Substitutions in an antibody Fv modelled against a DUF35 domain protein

The surface covered by the binder lay on a DUF35 domain-containing protein from Actinomycetaceae. It consisted of β-strands and adjoining loops, with a mixture of nonpolar, polar and charged side chains.

Target sequence: MATPVWVTGDIIAITYPGAPGGNGAHTPEVRIAVETTAGLLTLIFQGRRTIDCVRVGDRIRARIVPLRRRGVLVAYNPEYIVL

Starting Fv: VH: EVQLVESGGGLIQPGGSLRLSCAASGLFDDYLAYSWVRQAPGKGLEWVSVISFSGKTKYADSVKGRFTISRDNSKNTLYLQMNSLRAEDTAVYYCARLDYFYMSWGQGTLVTVSS VL: DIQMTQSPSSLSASVGDRVTITCQASQDVGRDLNWYQQKPGKAPKLLIYDASKLHTGVPSRFSGSGSGTDFTFTISSLQPEDIATYYCQQTFDAPLTFGQGTRLEIK

Modelled complex:
């Protein structure tokens, strides 16, 4: 079982979901791309279309359980602090 | 698991140039940062340079303007171009892969700058 | 740049002793601090990451604590194979600076 760790970086992009699909069961996700000192981290917030008080250029610290998707570190619904 | 092997070290006179290579055997991760760290004989570890997954570079002040880090993801190779070498650049040079909360290290290659 | 200051710079202790090394950052680095062991002629080996988490395969006699600017590394019962130089490193922001090192010797 992976132990949660804190990872810090700069938000370089925020991707919001598009309009709801007509015939697909799509859970909306807000994706935040974070450039860390070690590499790319993607934060995925499921069940949301927006996320408040977070902007590109903010420094963010997230508590993640490390999970790798295609070489990218990914975290689902992490706890975080905007610094 | 990645194995990192440095090469290109040797003896050079002050003012000379060398290019270090770091070959990865195993998965060279395009989304991770890679770094050079050096250690002068009998001294501590000194961070030299990092290249991010997006190609952004940063350098220690002691090497800025003289050293250039680069990566070739298609060849799984990290490079350090070292120009205008000085005696204080004498060190073992390690390449390292940054893996979010630790570094994976190569075995190092020795650079000696001596007249 | 974030400066990392280790204390002491060298240390002599007996087998079985508790050994403590400290590391101080010039600014808040949260828990983004690693500890390495380096034996002569070898690359550094990671012992502790995220201030307090043991890397895989590291004996439990090694531990780390602290956050912010003040960090402590402890060997609870020194073993002969622990002769090495120990380094802290902040991983909060580039340049990812190291402490100057602590040389540990057995009496």
């Amino acid at each position: 079982m992976a132990t949660p760790v804190w990872v810090t970086g700069d938000i370089i992009a925020i991707t919001y979901p598009g309009a709801p699909g007509g015939n697909g069961a799509h859970t909306p996700e807000v994706r935040i791309a974070v450039e860390t000192t070690a590499g790319l981290l993607t934060l995925i917030f499921q069940g949301r279309r927006t996320i408040d008080c977070v902007r590109v250029g903010d420094r963010i610290r997230a508590r993640i359980v490390p999970l790798r998707r295609r070489g990218v570190l990914v975290a689902y619904n992490p706890e975080y602090i905007v610094l | 698991e990645v194995q990192l092997v440095e090469s290109g070290g040797g003896l050079i006179q002050p003012g000379g140039s060398l290019r270090l290579s770091c070959a990865a055997s195993g998965l060279f991760d395009d989304y991770l940062a890679y770094s050079w760290v050096r250690q002068a004989p009998g001294k501590g570890l000194e961070w030299v340079s990092v290249i991010s997954f997006s190609g952004k570079t940063k350098y220690a002040d002691s090497v800025k303007g003289r050293f250039t880090i680069s990566r070739d993801n298609s060849k799984n190779t990290l490079y350090l171009q070292m120009n205008s070498l000085r005696a204080e650049d004498t060190a073992v040079y390690y390449c390292a892969r940054l893996d979010y909360f630790y570094m994976s290290w190569g075995q190092g290659t020795l650079v000696t700058v001596s007249s | 740049d974030i400066q990392m200051t280790q204390s002491p710079s060298s240390l002599s202790a007996s087998v079985g002793d508790r050994v403590t090394i400290t590391c101080q950052a010039s600014q808040d680095v949260g828990r983004d601090l690693n500890w390495y062991q380096q034996k002569p002629g070898k690359a550094p080996k990671l012992l502790i990451y995220d201030a307090s988490k043991l890397h895989t395969g590291v004996p439990s006699r090694f531990s780390g604590s602290g956050s912010g600017t003040d960090f402590t590394f402890t060997i609870s019962s020194l073993q002969p194979e622990d002769i090495a130089t120990y380094y802290c490193q902040q991983t909060f922001d580039a340049p990812l600076t190291f402490g100057q090192g602590t040389r540990l010797e057995i009496k």

Heavy- and light-chain residues carry the prefixes H: and L:, target residues have no prefix, and numbering is sequential along each chain. All structures and outcomes were computed, and none was measured. Each candidate was built on and compared with the template, the best design up to that point. The first template was the starting Fv, which could not be placed reliably on the target.

1. With H:p.Leu98Gly included, the binder was predicted to outbind the template. The Fv now took a defined position, with H:Gly98 of CDR-H3 just grazing Ala38. Since glycine offered so little contact, removing the leucine probably made room or let the loop change shape. This candidate became the template.

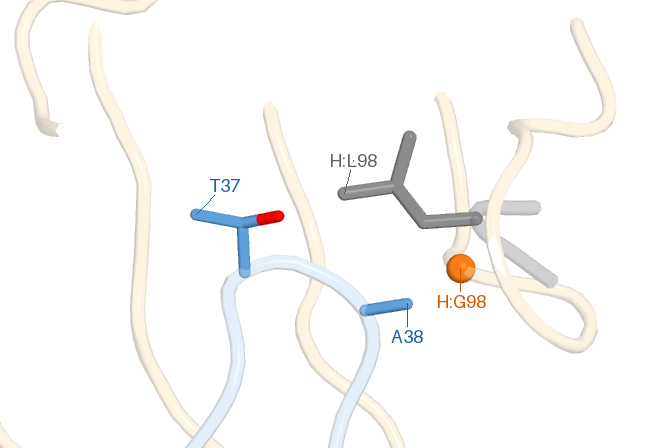
H:p.Leu98Gly near Thr37 and Ala38, with the old side chain in gray, the new residue in orange and the target in blue. Here and below, any dashes link polar atoms that lie close in one sampled model; the text goes by what most predictions agree on, which may be fewer bonds.

2. H:p.Ala33Val with L:p.Gly30Asn left the Fv a far weaker predicted binder. In the template, H:Ala33 of CDR-H1 rested against Ala38, their backbones hydrogen-bonded, while L:Gly30 of CDR-L1 brushed Arg61. The candidate had no reliable placement. A branched valine may have crowded the backbone pairing, but the asparagine could also have been responsible. Neither was kept.

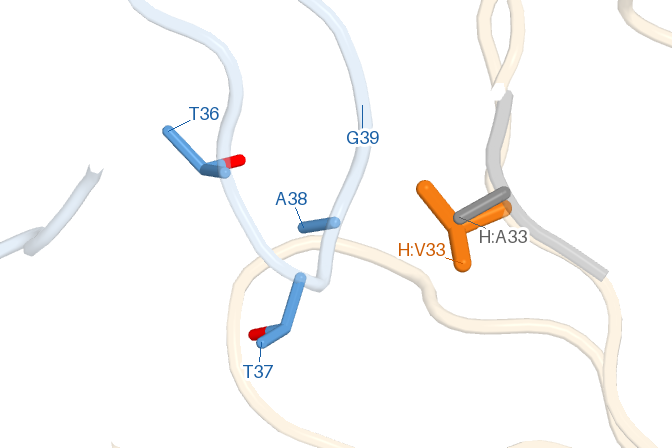
H:p.Ala33Val beside the target segment from Thr36 to Gly39.

3. The computed outcome of H:p.Lys56Asn with L:p.Phe92Glu was no real change in binding. In CDR-L3, L:Phe92 had lain against Thr8 and Leu83. Glutamate gave up Leu83, kept the backbone hydrogen bond to Arg59, and added a hydrogen bond to Thr8 and a salt bridge with Arg61. L:Asp28 and L:Asp93 also paired with Arg61 and Arg59, respectively, but CDR-H2 lost the salt bridge from H:Lys56 to Glu35. Gains and losses may have cancelled, and the template stayed.

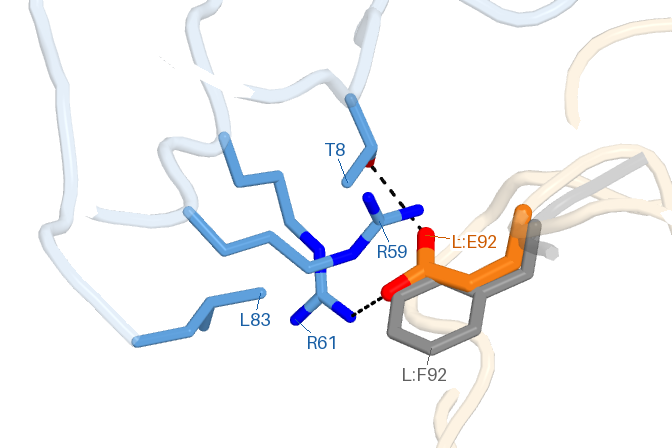
L:p.Phe92Glu among Thr8, Arg59, Arg61 and Leu83.

4. The mutant carrying H:p.Leu32Ile and H:p.Ser52Leu was expected to bind more avidly than the template. H:Ile32 in CDR-H1 made only glancing contacts, adding Arg68 to Ala38 and Gly39. H:Leu52 in CDR-H2 lay against Glu35 without the serine's hydrogen bond. Glu35 also lost its contacts with H:Phe53 and H:Lys56, while L:Arg31 no longer sat near the like-charged Arg61. Reduced repulsion may have helped, but the contacts did not clearly explain the gain. Both substitutions were carried forward.

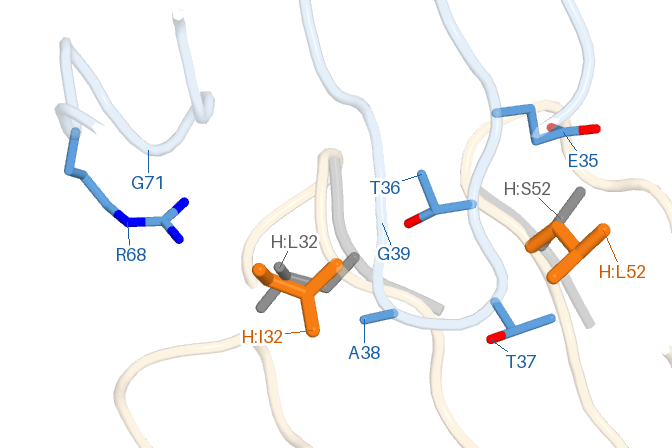
H:p.Ser52Leu and H:p.Leu32Ile with Glu35 through Gly39, Arg68 and Gly71.

5. For predicted binding, H:p.Tyr31His with L:p.Gly30Asp was very harmful. H:Tyr31 of CDR-H1 had paired its backbone with that of Leu40 and nestled against Leu40 and Val72, whereas L:Gly30 had scarcely reached Arg61. No dependable complex emerged. The smaller, more polar histidine may have covered that nonpolar patch poorly, although its effect could not be separated from the loss of the glycine. Both were discarded.

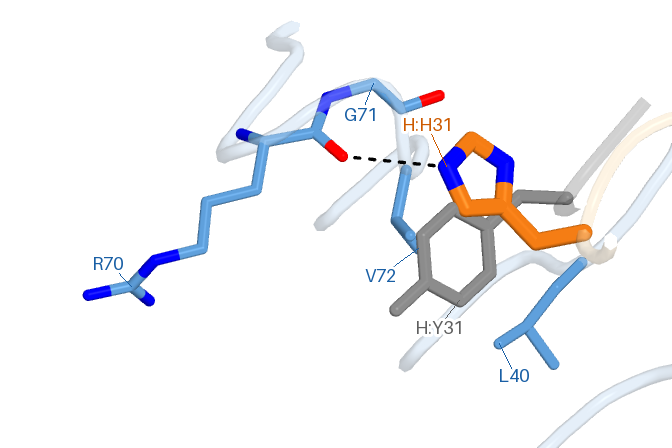
H:p.Tyr31His beside Leu40, Arg70, Gly71 and Val72.

6. H:p.Phe28Tyr with L:p.Phe92Asp appeared to leave modelled affinity higher. Neither ring at H:28 in CDR-H1 made a steady target contact in this comparison. L:Asp92, like the earlier glutamate, traded Leu83 for a hydrogen bond to Thr8 and a salt bridge with Arg61, keeping the backbone bond to Arg59. L:Asp28 gained a salt bridge and a backbone hydrogen bond to Arg61, and L:Asp93 settled against Arg59. An acid plausibly suited this basic patch, although neither substitution was tested alone. Both entered the template.

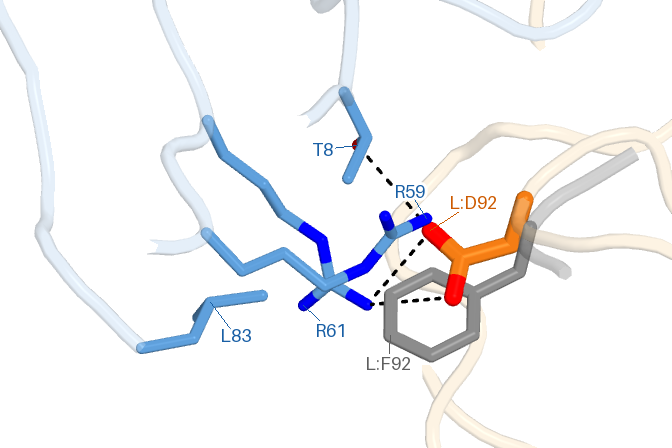
L:p.Phe92Asp among Thr8, Arg59, Arg61 and Leu83.

7. With L:p.Arg31Val included, the binder was predicted to underperform the template by a wide margin. This CDR-L1 position touched Trp6 with either side chain, and L:Asp32 even gained a salt bridge with Arg61, so the contacts alone did not explain the loss. Arginine can lay its long, cationic side chain across an aromatic ring, an interaction that valine perhaps could not replace. The arginine was retained.

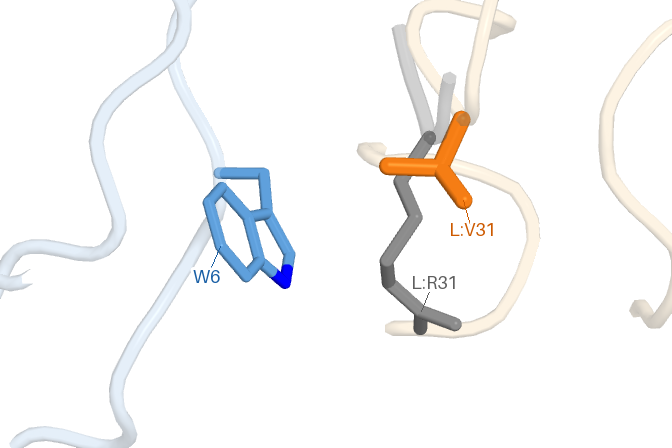
L:p.Arg31Val next to Trp6.

8. H:p.Asp99Tyr with H:p.Tyr100Lys left the Fv a much weaker binder in the prediction. In CDR-H3, H:Asp99 had formed a salt bridge with Arg68, and H:Tyr100 had leaned on Pro66 and Leu73. The candidate could not be positioned with confidence. Removing an acid and adding a base near Arg68 probably spoiled the charge match, and lysine may have suited the nonpolar neighbours poorly. The template was unchanged.

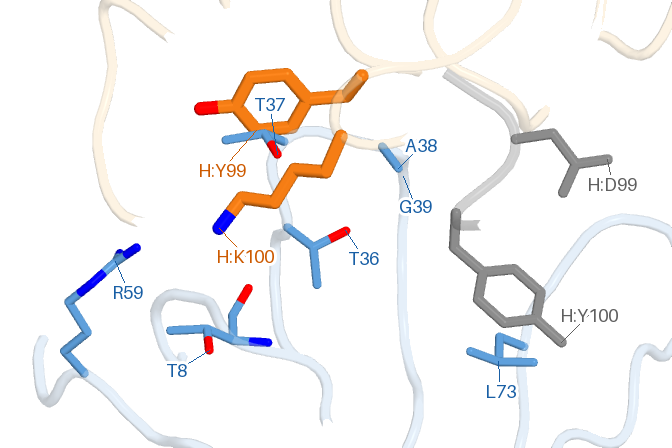
H:p.Asp99Tyr and H:p.Tyr100Lys laid onto the template's pose, with Thr8, Thr36 through Gly39, Arg59 and Leu73.

9. The predicted outcome of L:p.Lys53Thr was essentially unchanged binding. L:Lys53 of CDR-L2 had rested on Thr3 and Val5, which the shorter threonine only skimmed. That contact therefore seemed to contribute little. The substitution was not adopted.

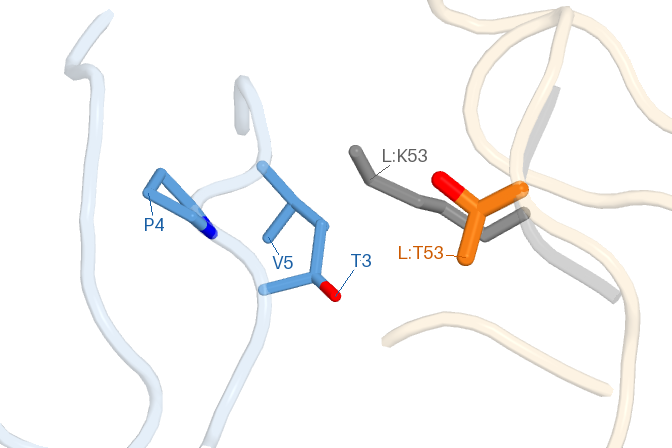
L:p.Lys53Thr beside Thr3, Pro4 and Val5.

10. The mutant carrying H:p.Asp99Tyr and L:p.Val29Phe was expected to bind far less avidly than the template. H:Tyr99 lay along Gly71, Val72 and Leu73 and hydrogen-bonded to the backbones of Gly71 and Leu73, but the Arg68 salt bridge was gone. In CDR-L1, L:Phe29 lost the valine's faint contact with Arg61, and L:Asp28 lost its backbone bond to that arginine. The added packing apparently could not repay these losses. Neither substitution was kept.

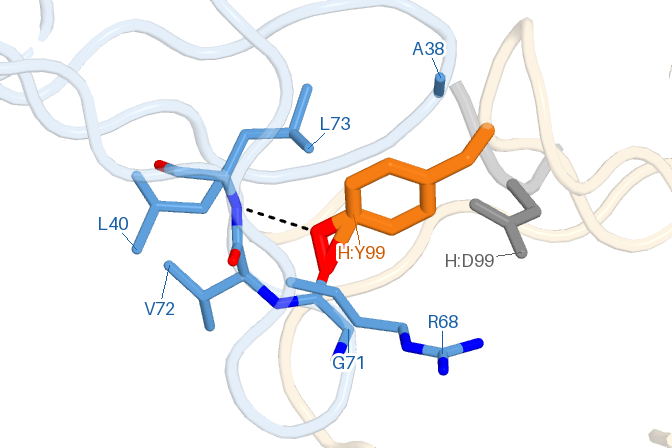
H:p.Asp99Tyr with Ala38, Leu40, Arg68 and Gly71 through Leu73.

11. For computed binding, H:p.Phe53Tyr with L:p.Thr91Ile was beneficial. H:Tyr53 in CDR-H2 covered Ile12 and Leu40 as phenylalanine had, and L:Ile91 in CDR-L3 kept the backbone hydrogen bond to Thr37. These unchanged contacts showed neither why the design improved nor which substitution mattered. Both were carried forward.

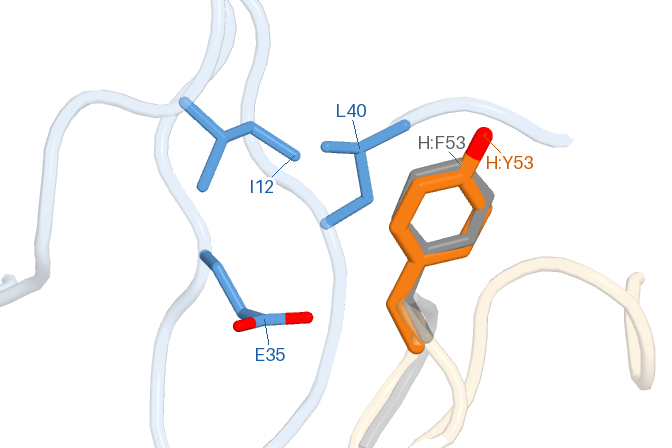
H:p.Phe53Tyr near Ile12, Glu35 and Leu40.

12. L:p.Gly30Phe with L:p.Ala94Pro seemed to leave predicted affinity lower. Both positions had made only marginal contact before. Now L:Phe30 pressed against Trp6 and Arg61, and L:Pro94 of CDR-L3 against Thr37. However, L:Asp28 lost its salt bridge and backbone bond to Arg61, and L:Asp92 its hydrogen bond to Thr8. The added bulk may have displaced more valuable polar interactions. The template stood.

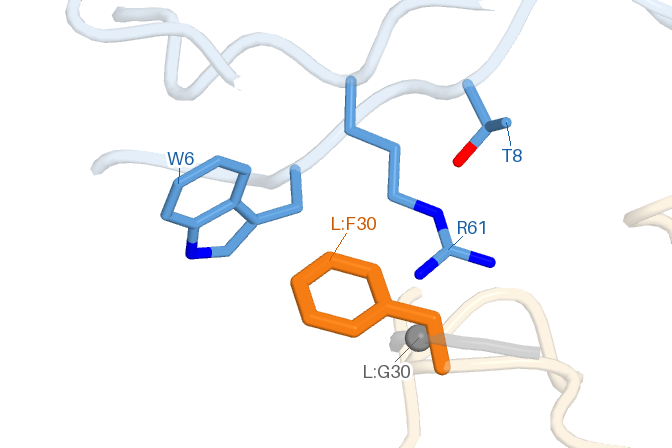
L:p.Gly30Phe beside Trp6, Thr8 and Arg61.

13. With L:p.Gly30Phe and L:p.Asp93Thr included, the binder was predicted to underperform the template. The ring again met Trp6 and Arg61, and the same bonds from L:Asp28 and L:Asp92 disappeared. L:Thr93 in CDR-L3 hardly reached Arg59, against which the aspartate had rested. A new hydrogen bond from H:Tyr100 to the Leu73 backbone apparently did not compensate, and the candidate was set aside.

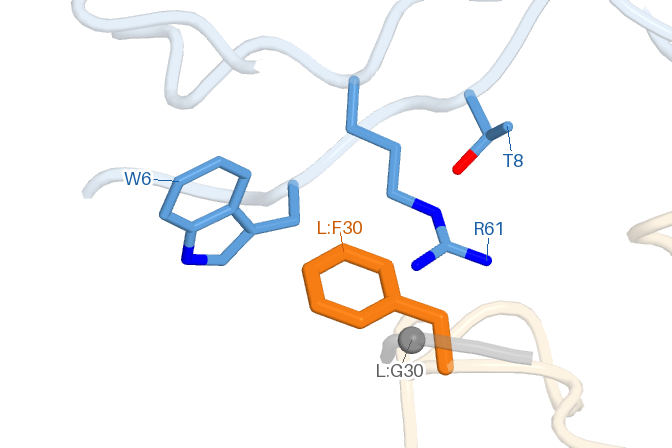
L:p.Gly30Phe with target residues Trp6, Thr8 and Arg61.

14. H:p.Tyr100Ile with L:p.Lys53Thr left the Fv about as good a predicted binder as the template. H:Ile100 kept the contact with Leu73 and exchanged Arg68 for Pro66, while H:Phe101 lost touch with Val7. L:Thr53 again made only light contact with Thr3 and Val5. Because that substitution had been neutral alone, H:100 appeared to tolerate an aliphatic side chain in place of the ring. The template was retained.

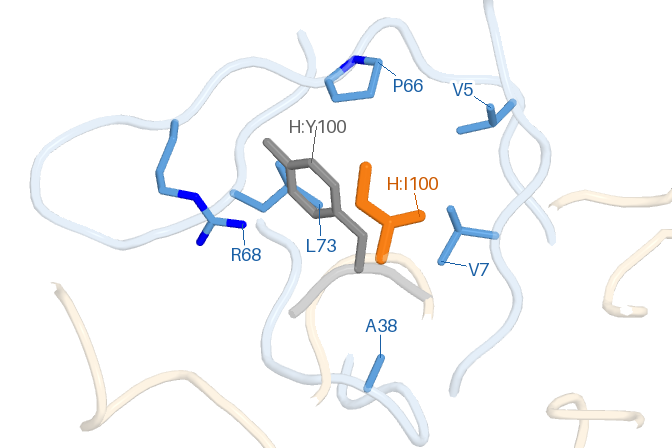
H:p.Tyr100Ile among Val5, Val7, Ala38, Pro66, Arg68 and Leu73.

15. The modelled outcome of L:p.Gly30Phe with L:p.Lys53Thr was weaker binding. Threonine loosened the contact with Val5, and phenylalanine once more gained Trp6 and Arg61 as the same bonds from L:Asp28 and L:Asp92 were lost. Seen this time with a previously neutral partner, the pattern pointed to L:Phe30 as the likely cause. Neither substitution was adopted.

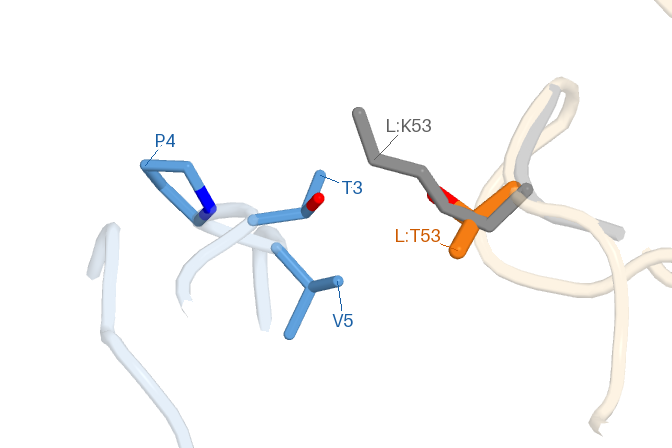
L:p.Lys53Thr near Thr3, Pro4 and Val5.

The best design overall was candidate 11, which was predicted to bind far better than the starting Fv, through a confidently modelled interface. It carried H:p.Phe28Tyr, H:p.Leu32Ile, H:p.Ser52Leu, H:p.Phe53Tyr, H:p.Leu98Gly, L:p.Thr91Ile and L:p.Phe92Asp. In the final model, H:Tyr28 lay against Arg68, Arg70 and Gly71, contacts not seen when it was introduced.

Final Fv: VH: EVQLVESGGGLIQPGGSLRLSCAASGLYDDYIAYSWVRQAPGKGLEWVSVILYSGKTKYADSVKGRFTISRDNSKNTLYLQMNSLRAEDTAVYYCARGDYFYMSWGQGTLVTVSS VL: DIQMTQSPSSLSASVGDRVTITCQASQDVGRDLNWYQQKPGKAPKLLIYDASKLHTGVPSRFSGSGSGTDFTFTISSLQPEDIATYYCQQIDDAPLTFGQGTRLEIK

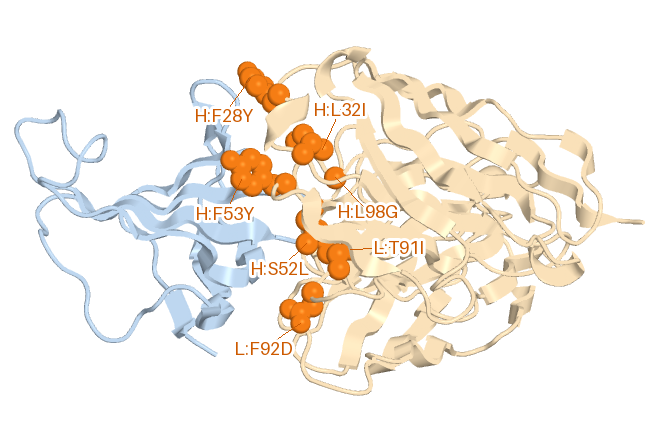
The whole final complex, with the target in pale blue, the binder in pale orange and side chains that differ from the start as orange spheres.

Against this target, the predictions favored acidic side chains facing the arginines: L:Asp28 at Arg61, L:Asp92 at Arg59 and Arg61, and H:Asp99 at Arg68. They favored aromatic or nonpolar cover for the hydrophobic patches, with H:Tyr31 and H:Tyr53 around Leu40, tyrosine or isoleucine at H:100 on Leu73, and H:Phe101 on Val5. Arginine was strongly preferred to valine at L:31, beside Trp6, whereas L:53 accepted lysine or threonine. Backbone hydrogen bonds from H:Tyr31, H:Ala33 and L:Ile91 held the stretch from Thr37 to Leu40, and the favored designs kept small residues at H:33, H:98 and L:30. The predictions argued against bulk at those positions, and against buying extra packing at L:30 or H:99 at the price of an existing salt bridge.